# Shaping a nanobody against a bacterial antitoxin-like protein

The target is a protein from Pseudomonadota that contains an antitoxin Xre/MbcA/ParS-like toxin-binding domain. The binding site combines helical surfaces with a central loop and the C-terminal tail.

Target sequence: MTKKSELELRIDELQILAIETFGTKTMADAWLHKENFALGATPISMAESESSLEEVKKVLSAISYGGVV

Starting binder, a 125-residue nanobody: EVQLLESGGGLVQPGGSLRLSCAASGFTFGFQLDSWVRQAPGKGPEWVSGIIIKNGATYYARSVKGRFTISRDNSKNTLYLQMNSLRAEDTAVYYCARFTLFFLTTNDVDAPLYRGQGTLVTVSS

Predicted starting complex, target first:
């Protein structure tokens, strides 16, 4: 029986959203682990809290908005 | 054509405040990231802050978060940067620049659609 921490759950959610945004796990992982100037951090590190996770989601939404739709 | 003109730079003491303006002329497309980029002497350009024109969403580099506030007056087509708690390391030429939203994927600070001529901010005792 495996119990996920709140951090692991937020990381899982962020990975799913990034894959949805970029289309592949490879591109999503690259983006998640590279420092992003608009976030001031690597996106994956911002899963540490709900408030910082919401900042990453805001950026992912903007990328979707400007890219495809 | 789009032209961007910065103003408001000057000499200020550490801990002080300064407000930069960027007047834009020409067409404005709402799906752009209206930004401030700075370049300190002998350094490469550093993206500081941006605002998405259409929805007003704001973003900040870690080095300025909590100290700088970006805003935009759409009726005047003017971008602002309120800089508080200034430090010596904030000394730079500040440019306004417009990027596509692809910047949020790539960090390509060297590829703005448009960039102004810059305004010098010096933070010194």

Residues are numbered sequentially along each chain, not by an antibody scheme. All structures and effects on binding are computed predictions, not measurements. Each trial makes one or more replacements in the best design so far, called the template.

## 1. F31N and T105V

If you make F31N and T105V together, predicted binding goes up sharply. In the binder's CDR3 loop, Thr105 packs against target Phe22, while Val105 reaches target Ile63 as well. Valine trades threonine's hydroxyl for a methyl group, which plausibly suits these hydrophobic neighbors.

In CDR1, Phe31 rests against target Tyr65, which Asn31 only grazes. Binder Leu101 also loses its packing with target Gly66. Neither replacement is tested alone, so the credit belongs to the pair, and both enter the template.

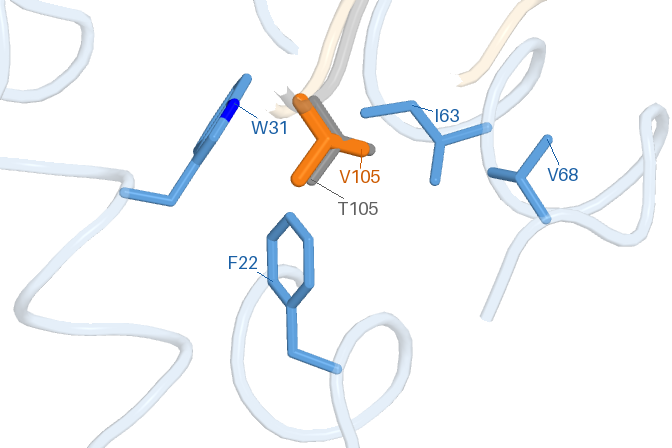
T105V, with the old side chain in gray, the new one in orange, and target Phe22, Trp31, Ile63 and Val68 in blue. Here and below, any dashes link polar atoms that lie close in one sampled model; the text counts only contacts that most of the models share.

## 2. V105W

If V105W goes ahead, the template is expected to remain the better binder by far. Val105 fits against target Phe22 and Ile63, but with tryptophan the binder cannot be placed reliably. The large indole ring probably needs more room than this spot offers. Valine stays.

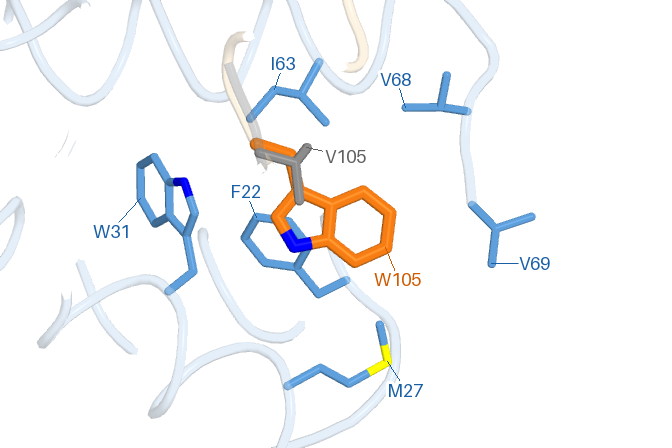
V105W among target Phe22, Met27, Trp31 and Ile63.

## 3. V105L

When you put V105L into the binder, modelled affinity falls steeply. Leucine still meets target Phe22 and Ile63, but neighboring binder Leu104 loses its backbone hydrogen bond to target Trp31. The longer side chain may push the loop out of position, suggesting that size matters here as well as hydrophobicity. The template keeps Val105.

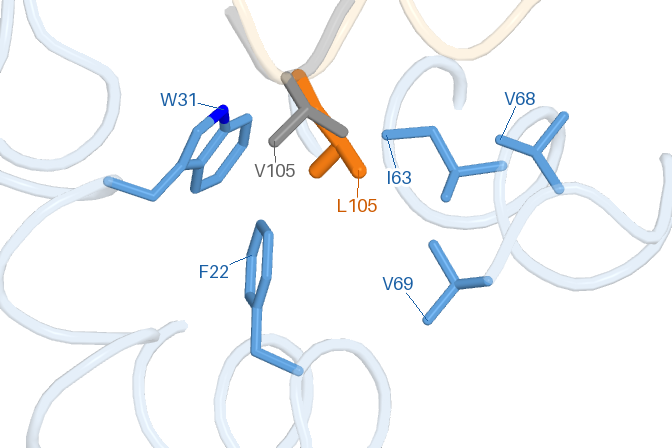
V105L with target Phe22, Trp31 and Ile63.

## 4. Y59S

The prediction for Y59S places it far below the template. Tyr59, in CDR2, lies against target Ala38 and Val59, whereas serine only brushes Ala38. Serine retains a hydroxyl but apparently cannot replace the reach and nonpolar surface of the ring. Tyr59 is retained.

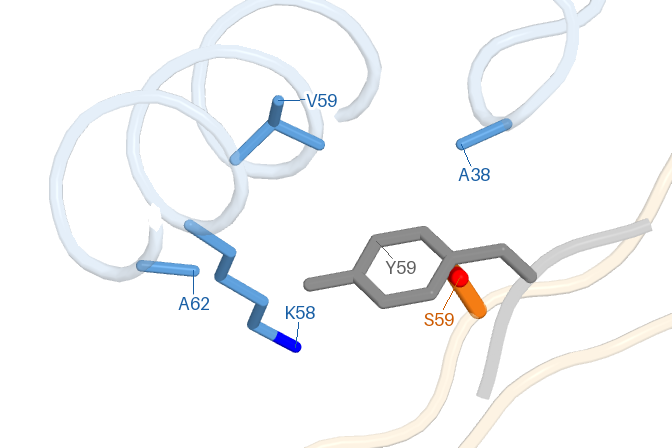
Y59S beside target Ala38, Lys58, Val59 and Ala62.

## 5. T106P and N107D

With T106P and N107D in place, the nanobody is predicted to bind much worse. In the template's CDR3, Thr106 has only glancing contact with target Lys34. Binder Asn107 hydrogen-bonds to the backbone of target Glu35 and Phe37 and packs against Asn36 and Phe37.

The variant has no dependable bound structure, and this trial alone cannot say which replacement is responsible. Neither is kept.

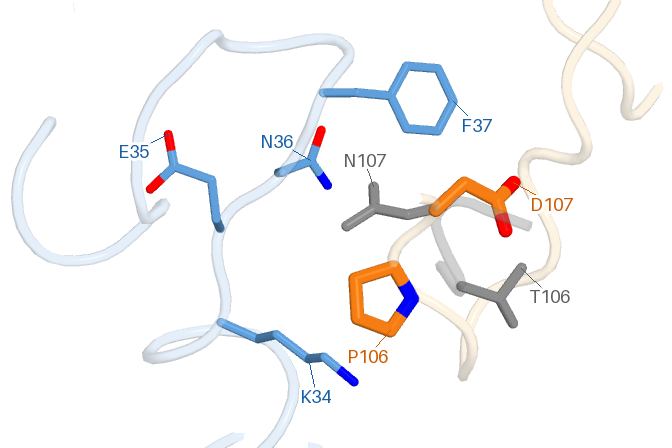
T106P and N107D alongside target Lys34, Glu35, Asn36 and Phe37.

## 6. F102G

If you make F102G, predicted binding goes up. Phe102, in CDR3, packs against target Val68, which glycine hardly reaches, so the contacts do not explain the gain. Removing the bulky ring might let the loop settle more comfortably. Gly102 joins the template.

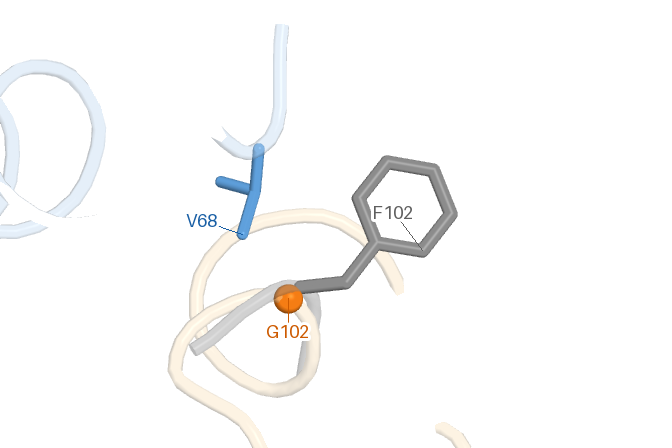
F102G next to target Val68.

## 7. T106P

If T106P goes ahead alone, the template is expected to be much the better binder. Thr106 only skims target Lys34, yet the proline variant yields no reliable binding arrangement. Proline restricts the backbone and removes its amide hydrogen, so it may distort CDR3 between the contacts made by Val105 and Asn107. Threonine stays.

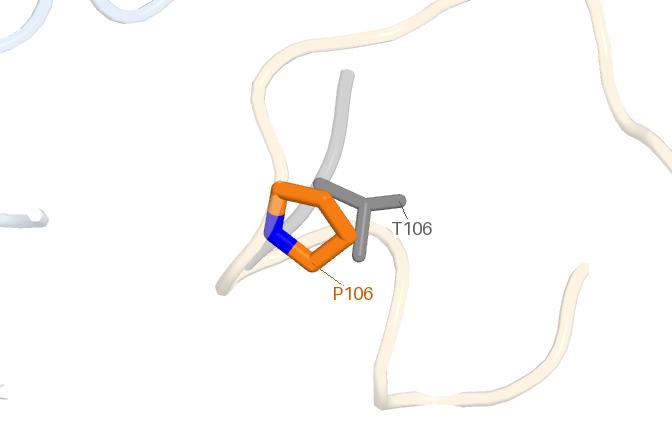
T106P, with no target residue close enough to be drawn.

## 8. A57D

When you put A57D into the binder, computed affinity rises. Ala57, in CDR2, has no consistent contact with the target, while Asp57 sits against target Lys58. A negative carboxylate near a positive lysine is a likely source of the gain, although the model shows packing rather than a defined salt bridge. Asp57 is carried forward.

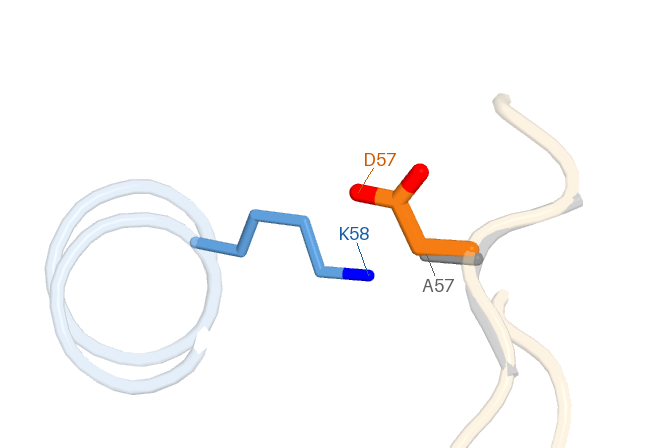
A57D beside target Lys58.

## 9. N31I

The prediction for N31I places it about level with the template. Where Asn31 grazes target Tyr65, isoleucine packs against it, and binder Leu101 regains its packing with target Gly66. These restored contacts bring no clear benefit, so Asn31 stays. The result hints that T105V drove the gain in trial 1, though isoleucine is not the original phenylalanine and the test is indirect.

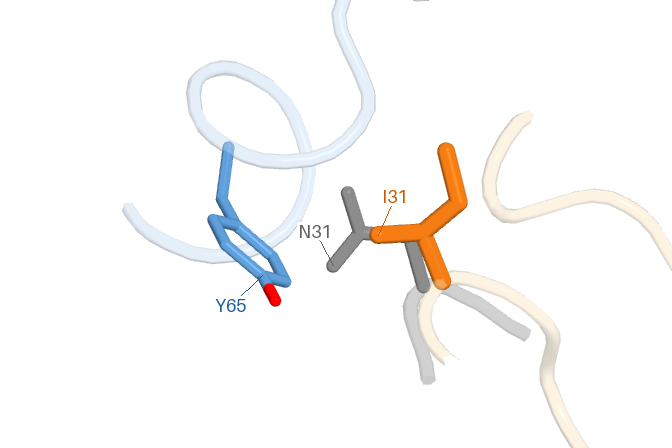
N31I next to target Tyr65.

## 10. N107D

With N107D alone in place, the nanobody is predicted to bind far worse. Aspartate preserves the packing against target Asn36 and Phe37 and the hydrogen bond to the Phe37 backbone, but loses the bond to the Glu35 backbone.

Asparagine's amide can both donate and accept hydrogen bonds, while charged aspartate only accepts. The target loop probably needs a donor facing its backbone carbonyl. The template keeps Asn107.

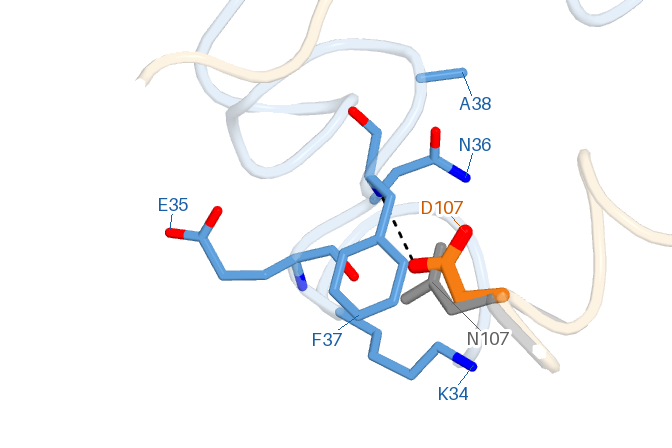
N107D with target Glu35, Asn36, Phe37 and Ala38.

## 11. D57E and G102K

If you make D57E and G102K together, predicted binding stays roughly put. Glu57 keeps aspartate's negative charge and its contact with target Lys58. Lys102 packs against target Val68, which glycine scarcely touches.

Both positions seem to allow some variety, although opposing effects could be cancelling. Position 102 apparently need not be glycine. The template is unchanged.

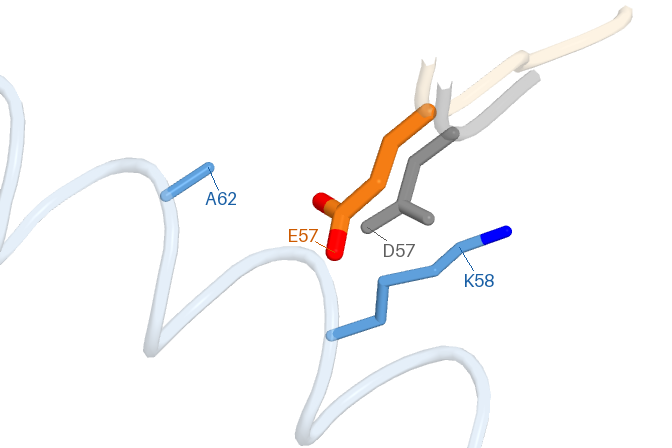
D57E near target Lys58 and Ala62.

## 12. L104A

If L104A goes ahead, the template is expected to remain far stronger. Leu104, in CDR3, hydrogen-bonds through its backbone to target Trp31 and Asn36, and its side chain nestles against target Val59 and Ile63.

With alanine, no convincing complex emerges. Alanine has the same backbone groups, so the likely loss is the hydrophobic side chain that anchors them in place. Leu104 stays.

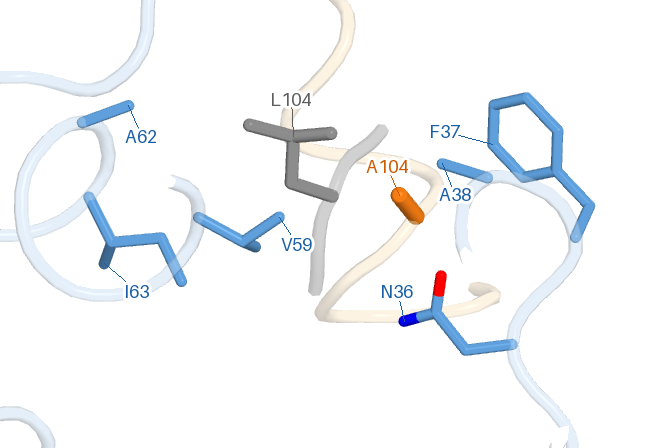
L104A among target Asn36, Phe37, Val59 and Ile63.

## 13. L101I

When you put L101I into the binder, modelled affinity falls. Leu101, in CDR3, lightly touches target Ala62, Tyr65, Gly66 and Val68, while isoleucine packs against target Gly67. Branching closer to the backbone may suit this end of the target helix less well, but the contacts give no firm explanation. Leucine is retained.

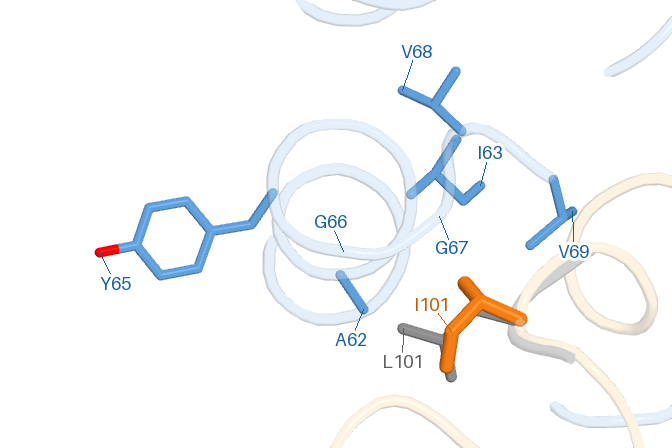
L101I near target Ala62, Tyr65, Gly66, Gly67 and Val68.

## 14. L104I and N107L

The prediction for L104I with N107L places the pair far below the template, and the bound position becomes uncertain. Leucine at 107 cannot make asparagine's side-chain hydrogen bonds to target Glu35 and Phe37. Isoleucine at 104 presents a different shape to target Val59 and Ile63. Either or both could be responsible, and neither is kept.

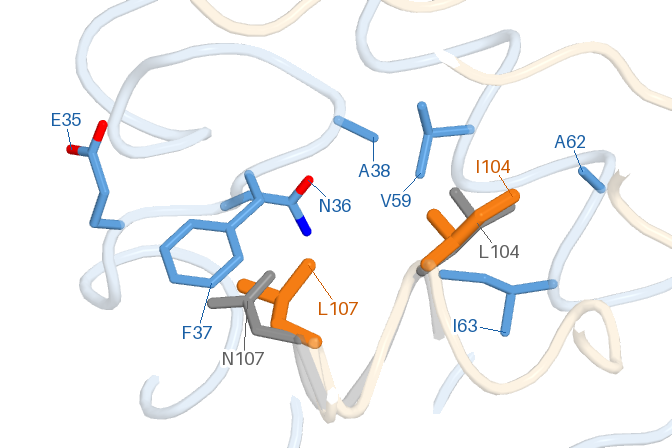
L104I and N107L laid onto the earlier design's pose, with target Glu35, Phe37, Val59 and Ile63.

## 15. T106S

With T106S in place, the nanobody is predicted to bind about as well as before. Serine, like threonine, just brushes target Lys34. The methyl group seems dispensable, which supports the idea that proline's problem here lies in the backbone. The template keeps Thr106.

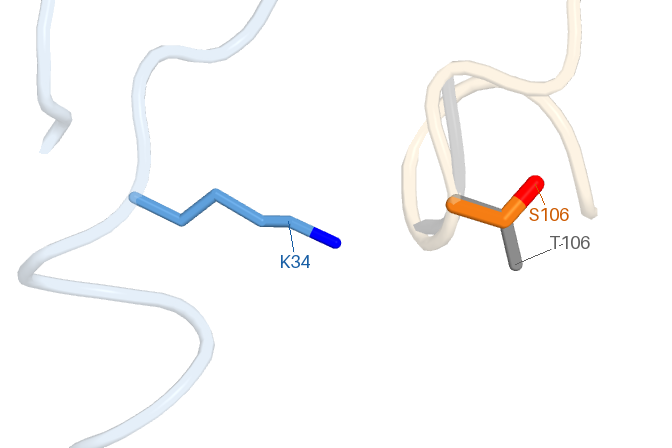
T106S beside target Lys34.

## 16. L104M and N107V

If you make L104M and N107V, predicted binding drops sharply, and no trustworthy complex is found. Methionine offers target Val59 and Ile63 a longer, more flexible chain than leucine. Valine lacks the amide that links Asn107 to the target loop. Losing that amide would fit trial 10, but methionine's own effect is not isolated. Neither replacement is adopted.

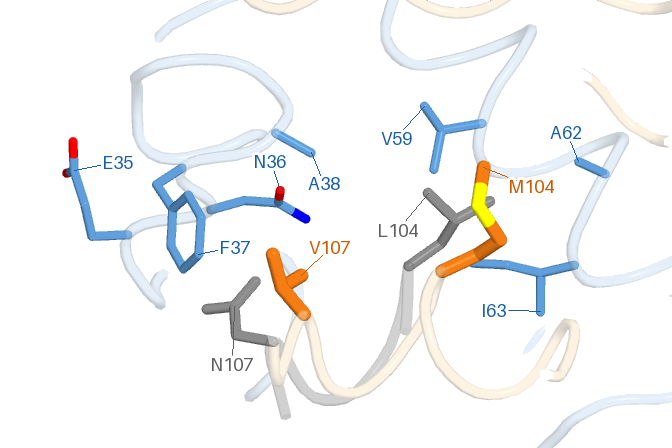
L104M and N107V with target Glu35, Asn36, Phe37, Val59 and Ile63.

## The resulting design

The best design in the series is the template from trial 8, carrying F31N, A57D, F102G and T105V. It is predicted to bind far better than the start, and its interface is modelled with confidence.

Final sequence: EVQLLESGGGLVQPGGSLRLSCAASGFTFGNQLDSWVRQAPGKGPEWVSGIIIKNGDTYYARSVKGRFTISRDNSKNTLYLQMNSLRAEDTAVYYCARFTLGFLVTNDVDAPLYRGQGTLVTVSS

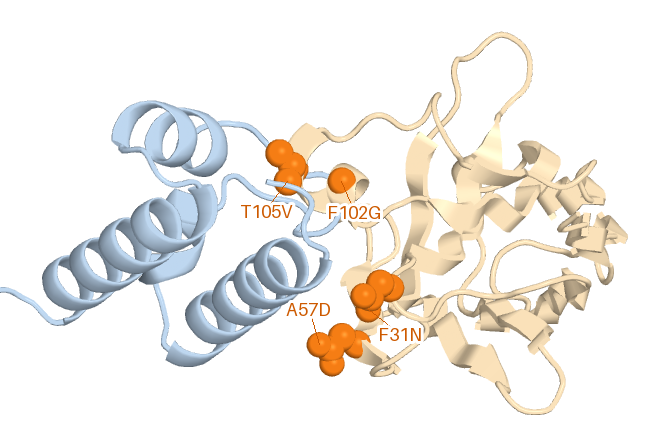
The whole final complex, with the target in pale blue, the binder in pale orange, and side chains that differ from the start as orange spheres.

## What this target wants

The predictions favor a closely fitted CDR3. They prefer leucine at binder position 104 against target Val59 and Ile63, with its backbone bonded to target Trp31 and Asn36. Position 105 suits a compact hydrophobic valine against target Phe22 and Ile63. Position 107 suits asparagine, whose amide pairs with the backbone of the target loop.

In CDR2, they favor aromatic Tyr59 across target Ala38, Lys58 and Val59, and an acidic residue at 57 near target Lys58. Other modelled contacts go untested: binder Trp47 and Phe103 pack against target Phe37, and binder Asn55 hydrogen-bonds to target Tyr65. Framework Arg62 and Lys65 form salt bridges with target Glu35 and Glu55, respectively.

The predictions argue against enlarging 105, shrinking 59 or 104, removing the amide at 107, or putting proline at 106. Isoleucine at 101 and phenylalanine at 102 carry smaller costs. Position 31 accepts asparagine or isoleucine, and 106 accepts threonine or serine. Extra packing at 31 or 102 brings no evident reward, so the predictions favor preserving the shape and hydrogen bonds of the central contacts.